# Interface mutations in a nanobody against a DUF1934 family protein

The target is a DUF1934 family protein from Erysipelotrichaceae, and the sequence shown may be one domain of it. The binder is a nanobody (VHH) of 116 residues, numbered sequentially along the chain. Structures and binding effects here are all computed inferences, not experimental observations.

Target sequence: MTPFIVLKDLTNDEVVYEGEGTIRTQGGLQVIEFGGKDGAFRYSFDDRHCEITSRQEVTVHLNVGLDPVSHGWIDTPYGRIDVETFTKKYEIQNNVVEVAYTLSLHGNEQLFHFKLEIQEKE

Starting nanobody sequence: EVQLVESGGGQVETGGSLRLSCQASGSYSLILVMAWFRQRPGKEREFVATINFSDGSTTYGSSVKGRFTISRDNAKSTVYLQMNSLKPEDTAVYYCYALLYRSSSWGQGTQVTVSS

In the modelled complex, all three CDRs of the nanobody meet a surface of the target built mostly from β-strands. From CDR1, S29 rests against target Q110, L30 against L103, N108 and E109, L32 against I74 and I81, and V33 against Y78. From CDR2, T50 also meets Y78, the side chain of N52 hydrogen-bonds to the backbone of R80, and S54 touches I81. S54 makes two hydrogen bonds as well: its side chain to the backbone of D82, and its own backbone to H106. CDR3 brings Y97 to Y78, L99 to V58, T76 and Y78, and Y101 to a greasy patch of V60, I74, L103 and F112. Beside it, R102 forms a salt bridge with target D9. The framework residue F37 adds a further contact with Y78.

Variant 1. The mutation is S54→L, in CDR2. In the starting design, S54 touches target I81 and hydrogen-bonds to both D82 and H106. Outcome of S54→L: it is predicted to destabilize the complex with the target, so S54 stays. The model does not settle on a placement for L54. Leucine is both bulkier than serine and unable to hydrogen-bond through its side chain, a pairing that probably suits this polar spot poorly.

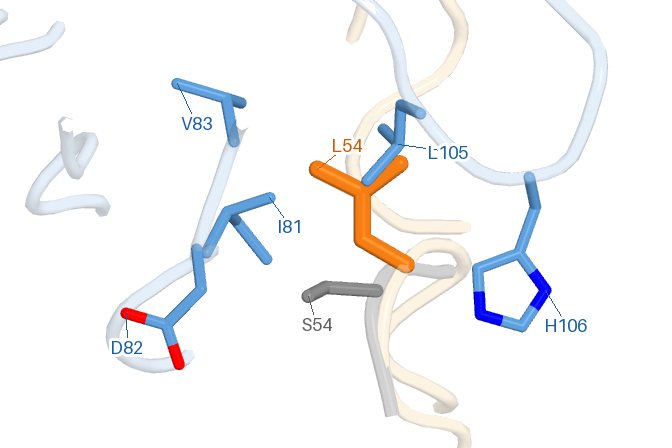
Close-up of S54→L laid onto the earlier design's pose, near target residues I81, D82 and H106, with the old side chain gray, the new one orange and the target's residues blue. Throughout, dashed lines are the polar contacts of just the one model drawn; a bond that most other predictions lack is treated as absent in the text.

Variant 2. The mutation is L32→K, in CDR1. L32 lies against target I74 and I81, two aliphatic side chains. The predicted binding call for L32→K against the target is a large loss, and L32 is kept. No reliable position emerges for K32. The likely reason is charge: lysine carries a positive charge into a place where the target offers greasy surface.

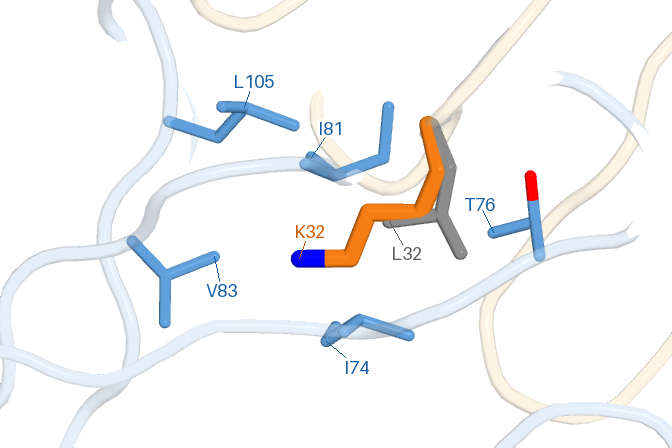
Close-up of L32→K laid onto the earlier design's pose, near target residues I74 and I81.

Variant 3. Four mutations come together: V33→S in CDR1, T50→I in CDR2, and Y101→W and R102→I in CDR3. V33 and T50 both touch target Y78, Y101 covers V60, I74, L103 and F112, and R102 pairs with D9. The complex between the target and this variant is predicted to bind far less tightly than the running best, and none of the four is carried forward. All four new side chains are left without a trustworthy placement. Isoleucine cannot replace arginine's charge opposite D9, which may contribute, but the set does not show how the loss divides among its members.

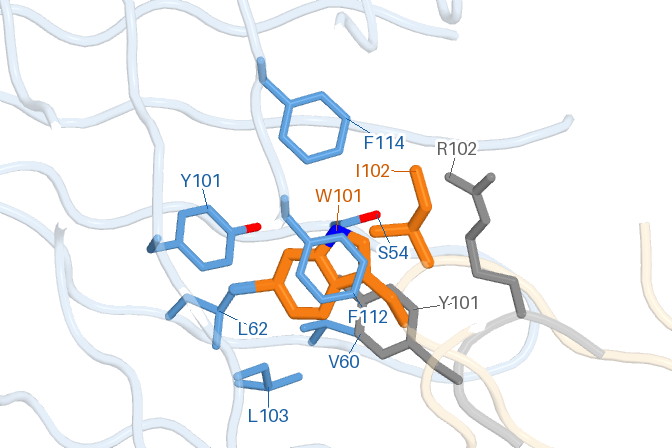
Close-up of Y101→W and R102→I, near target residues V60, L103 and F112.

Variant 4. The mutation is Y101→R, in CDR3. Y101 in the running best spreads over target V60, I74, L103 and F112. Outcome of Y101→R: it is expected to destabilize the complex with the target, and Y101 remains. Where R101 goes is unclear in the model. A charged side chain is probably a poor match for four hydrophobic neighbours.

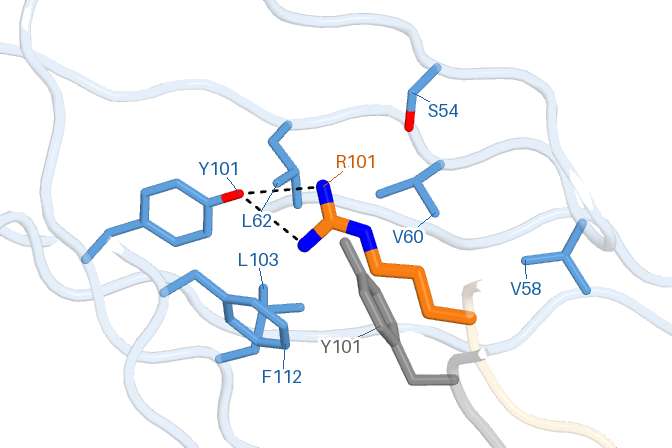
Close-up of Y101→R, near target residues V60, L103 and F112.

Variant 5. The mutation is L30→N, in CDR1. L30 touches target L103, N108 and E109. The predicted binding call for L30→N against the target is a loss, so L30 stays. N30 does find a partner, touching and hydrogen-bonding to Q110, while elsewhere in the binder F53 gains a contact with target H106 and R102 one with Q56. These additions evidently do not compensate in the prediction, perhaps because the polar amide gives up the greasy contact with L103.

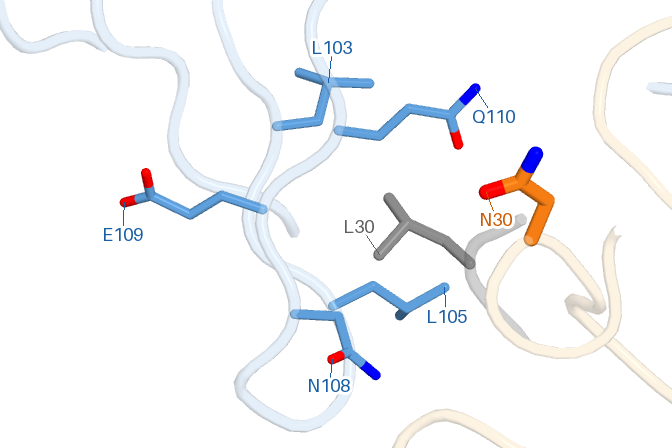
Close-up of L30→N, near target residues L103, N108, E109 and Q110.

Variant 6. The mutation is L99→N, in CDR3. L99 sits against target V58, T76 and Y78. The complex between the target and the L99→N variant is predicted to bind less tightly than the running best, and L99 is retained. The model gives N99 no dependable location. Asparagine is more polar than leucine, so it probably gains less from a site lined by a valine and a tyrosine ring.

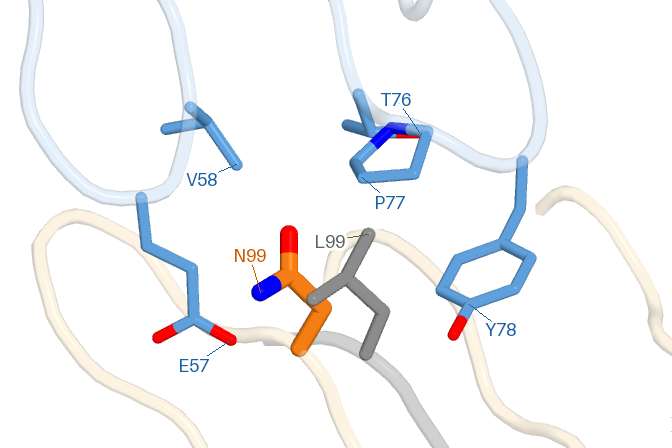
Close-up of L99→N, near target residues V58, T76 and Y78.

Variant 7. The mutation is L32→Y, in CDR1. As before, L32 contacts target I74 and I81. Outcome of L32→Y: it is predicted to destabilize the complex with the target by a large margin, and L32 is kept. Y32 has no well-defined position. Tyrosine is uncharged but much larger than leucine and carries a polar hydroxyl, so size, polarity or both may be at fault.

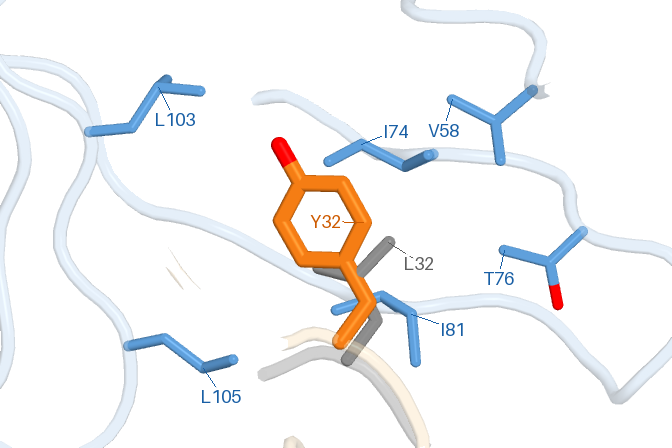
Close-up of L32→Y, near target residues I74 and I81.

Variant 8. Four mutations are combined: S29→K and L32→V in CDR1, N52→A in CDR2 and Y97→W in CDR3. S29 touches target Q110, L32 meets I74 and I81, the N52 side chain hydrogen-bonds to the backbone of R80, and Y97 rests on Y78. The predicted binding call for this variant against the target is a large loss, and all four original residues remain. None of the new side chains is placed with confidence. Alanine cannot make the hydrogen bond that asparagine made to R80, which is one plausible cost, but the blame cannot be apportioned from this set.

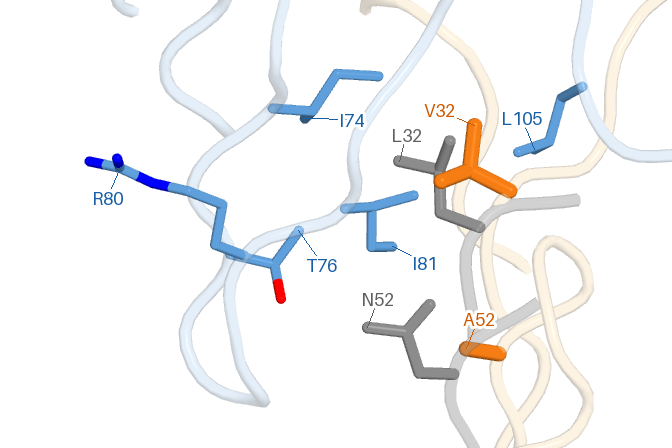
Close-up of L32→V and N52→A, near target residues I74, R80 and I81.

Variant 9. The mutation is S54→K, in CDR2. S54 touches target I81, its side chain hydrogen-bonds to the backbone of D82, and its backbone does so to H106. The complex between the target and the S54→K variant is predicted to bind about as tightly as the running best, which therefore stays as it is, with S54. K54 touches I81 and L105 and still hydrogen-bonds to the backbone of D82, though the bond to H106 disappears. Lysine is long but polar, which may be why its size is tolerated.

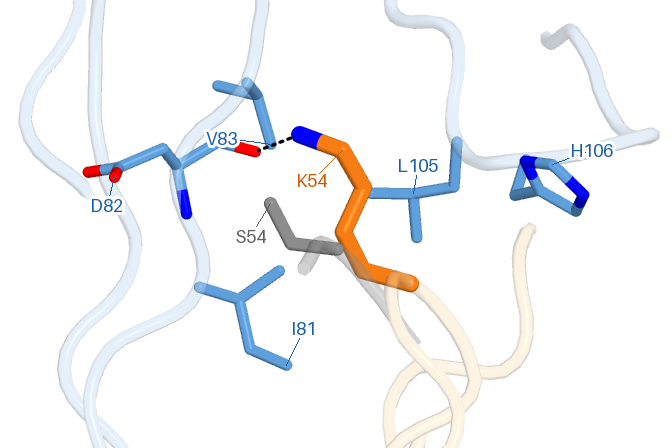
Close-up of S54→K, near target residues I81, D82, L105 and H106.

Variant 10. The mutation is Y97→W, in CDR3, now without companions. Y97 touches target Y78. Outcome of Y97→W: it is predicted to destabilize the complex with the target, so Y97 stays. W97 still rests against Y78, so the listed contacts do not explain the loss. Tryptophan's greater bulk is a possible cause, no more than that.

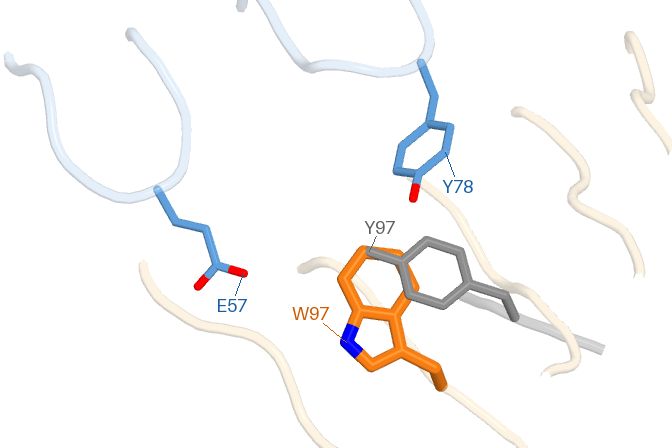
Close-up of Y97→W, near target residues E57 and Y78.

Variant 11. The mutation is S29→A, in CDR1. S29 touches target Q110. The predicted binding call for S29→A against the target is a gain, and A29 is carried forward into a new running best. A29 itself only grazes Q110, but the backbone of its neighbour L30 now hydrogen-bonds to that same glutamine. This new bond may outweigh the weaker side-chain contact.

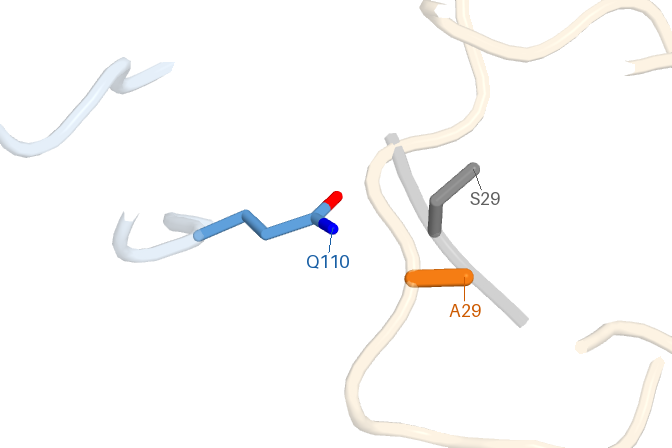
Close-up of S29→A, near target residue Q110.

Variant 12. The mutation is Y101→I, in CDR3. In the running best, the binder's Y101 covers target V60, I74, L103 and F112 and also hydrogen-bonds to the target's own Y101. The complex between the target and the Y101→I variant is predicted to bind more tightly than the running best, so I101 joins A29 in the new one. I101 keeps contact with only I74 and F112, and the contact list alone would not foretell a gain. Isoleucine is smaller than tyrosine and wholly nonpolar, which may suit this greasy patch better.

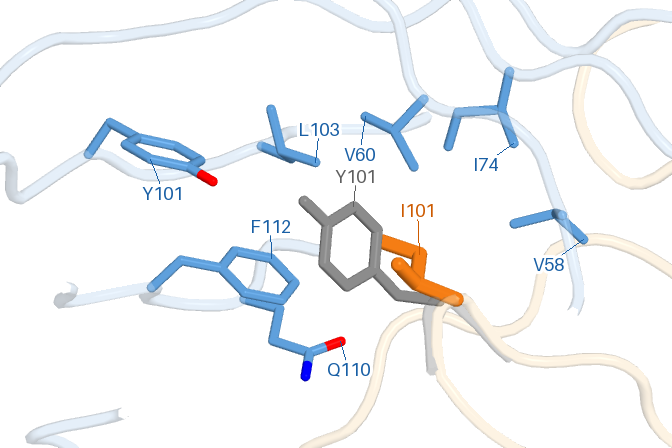
Close-up of Y101→I, near target residues V60, I74, Y101, L103 and F112.

Variant 13. Four mutations arrive together: L30→I and V33→S in CDR1, N52→D in CDR2 and S103→G in CDR3. L30 now reaches target L103, L105, N108, E109 and Q110, with its backbone bonded to Q110. V33 touches Y78, the N52 side chain hydrogen-bonds to the backbone of R80, and S103 just brushes E57. Outcome of this set: it is predicted to destabilize the complex with the target severely, and none of it is kept. I30 preserves most of its predecessor's contacts, including the backbone bond, but loses L103, which I101 now touches. S33 has no lasting contact, D52 only skims Y78, and G103 makes slight contact with Q56 and E57. Elsewhere, L32 loses I81, S54 its bond to H106 and Y97 its contact with Y78. The weakened contacts of S33 and D52 are plausible contributors, though the set cannot separate them.

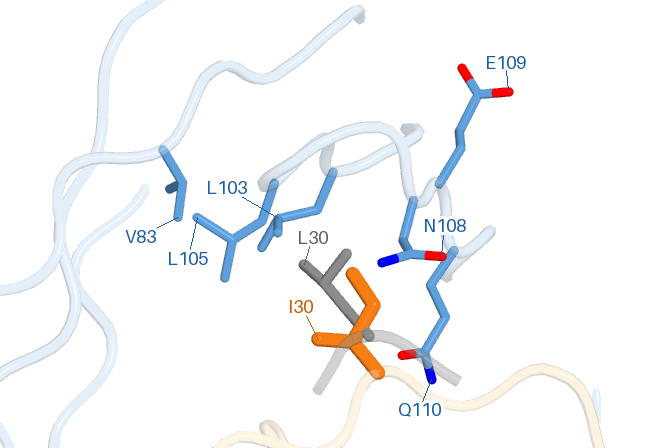
Close-up of L30→I, near target residues L103, L105, N108, E109 and Q110.

Variant 14. Four mutations are again combined: Y28→A, A29→D and L30→I in CDR1, and S54→G in CDR2. Y28 and A29 each graze target Q110, L30 holds the broad contacts just described, and S54 touches I81 and hydrogen-bonds to D82 and H106. The predicted binding call for this variant against the target is a gain, and all four mutations enter the running best. D29 makes a fuller contact with Q110, and I30 adds S104 to its predecessor's contacts while keeping the backbone bond. A28 barely meets E109. G54 retains only the backbone bond to H106, while N52 gains contact with I81 and R102 with F112. The firmer CDR1 contacts may help, but no single mutation can claim the gain.

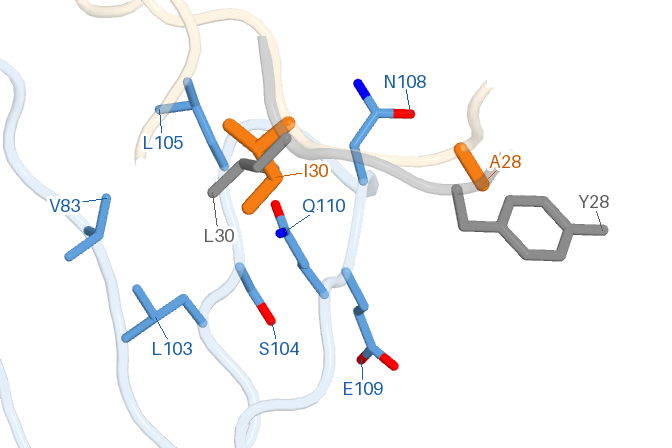
Close-up of Y28→A and L30→I, near target residues L103, S104, E109 and Q110.

Variant 15. The mutation is N52→A, in CDR2, this time alone. The N52 side chain hydrogen-bonds to the backbone of target R80 and touches I81. The complex between the target and the N52→A variant is predicted to bind less tightly than the running best, and N52 stays. A52 has no lasting contact with the target, and I30 loses its touch on S104. Alanine is too short and nonpolar to replace the hydrogen bond, the likeliest source of the loss.

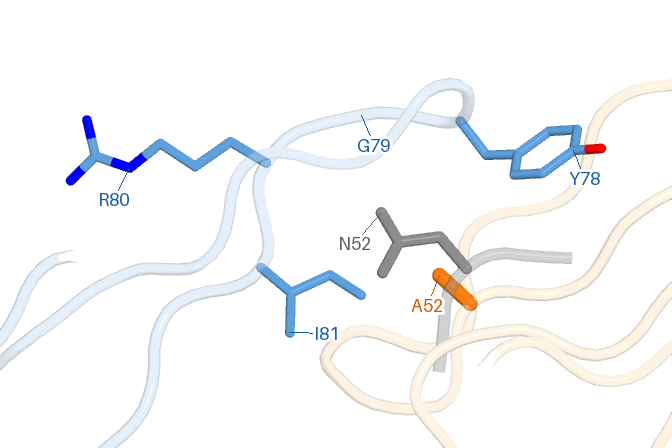
Close-up of N52→A, near target residues R80 and I81.

Variant 16. The mutation is R102→I, in CDR3, also alone. R102 forms a salt bridge with target D9 and touches F112. Outcome of R102→I: it is predicted to destabilize the complex with the target, and R102 is retained. I102 still touches F112, but the salt bridge is gone. Since the greasy contact survives, the lost charge pairing is the probable reason.

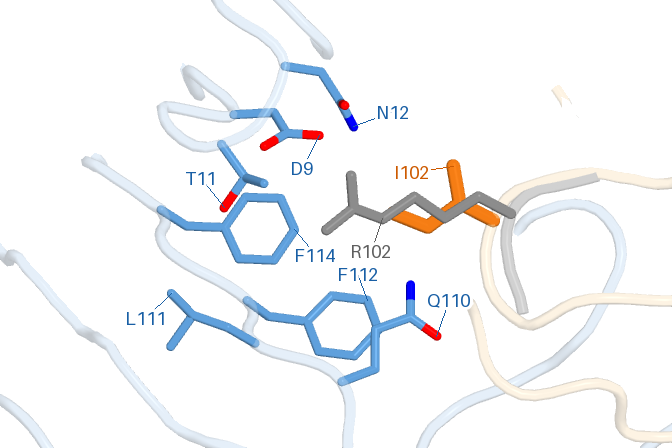
Close-up of R102→I, near target residues D9 and F112.

The overall best is therefore the design reached at Variant 14. It differs from the start by Y28→A, S29→D, L30→I, S54→G and Y101→I, and is predicted to bind far better than the starting design.

Final nanobody sequence: EVQLVESGGGQVETGGSLRLSCQASGSADIILVMAWFRQRPGKEREFVATINFGDGSTTYGSSVKGRFTISRDNAKSTVYLQMNSLKPEDTAVYYCYALLIRSSSWGQGTQVTVSS

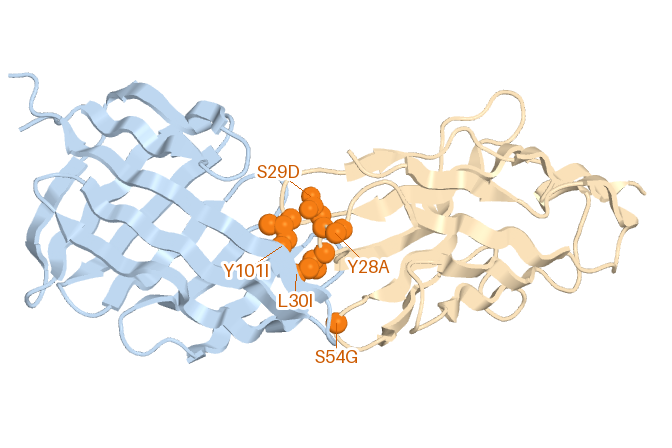
The whole final complex, with the target pale blue, the binder pale orange and the side chains that differ from the start shown as orange spheres.

## What this target wants from a binder

The predictions favor a greasy centre with polar anchors around it. Binder position 32, facing target I74 and I81, favors leucine: lysine and tyrosine each cost a great deal, and valine appears only in a losing set. Position 101, near I74 and F112, favors the compact, nonpolar isoleucine over tyrosine. Arginine is unfavorable there, and tryptophan is untested alone. Position 99 favors leucine over asparagine against V58, T76 and Y78. Position 30 favors an aliphatic side chain over asparagine; isoleucine occurs in both a winning and a losing set, so its own effect is open.

Two polar anchors stand out. Arginine at 102 answers the negative charge of D9, and asparagine at 52 reaches the backbone of R80; replacing either alone is predicted to weaken binding. Tyrosine at 97 is preferred to tryptophan, for reasons the contacts do not reveal.

The edges are more permissive. At position 54, serine and lysine are predicted to be about equal, glycine belongs to a winning set, and leucine is best avoided. At position 29, alanine improves on serine, and aspartate follows within a winning set. Serine at 33 and isoleucine at 50 appear only in losing groups, so keeping valine and threonine against Y78 is the cautious choice rather than a proven need. Above all, the predictions advise against putting charge or excess bulk into the greasy centre, and against giving up the polar anchors beside it.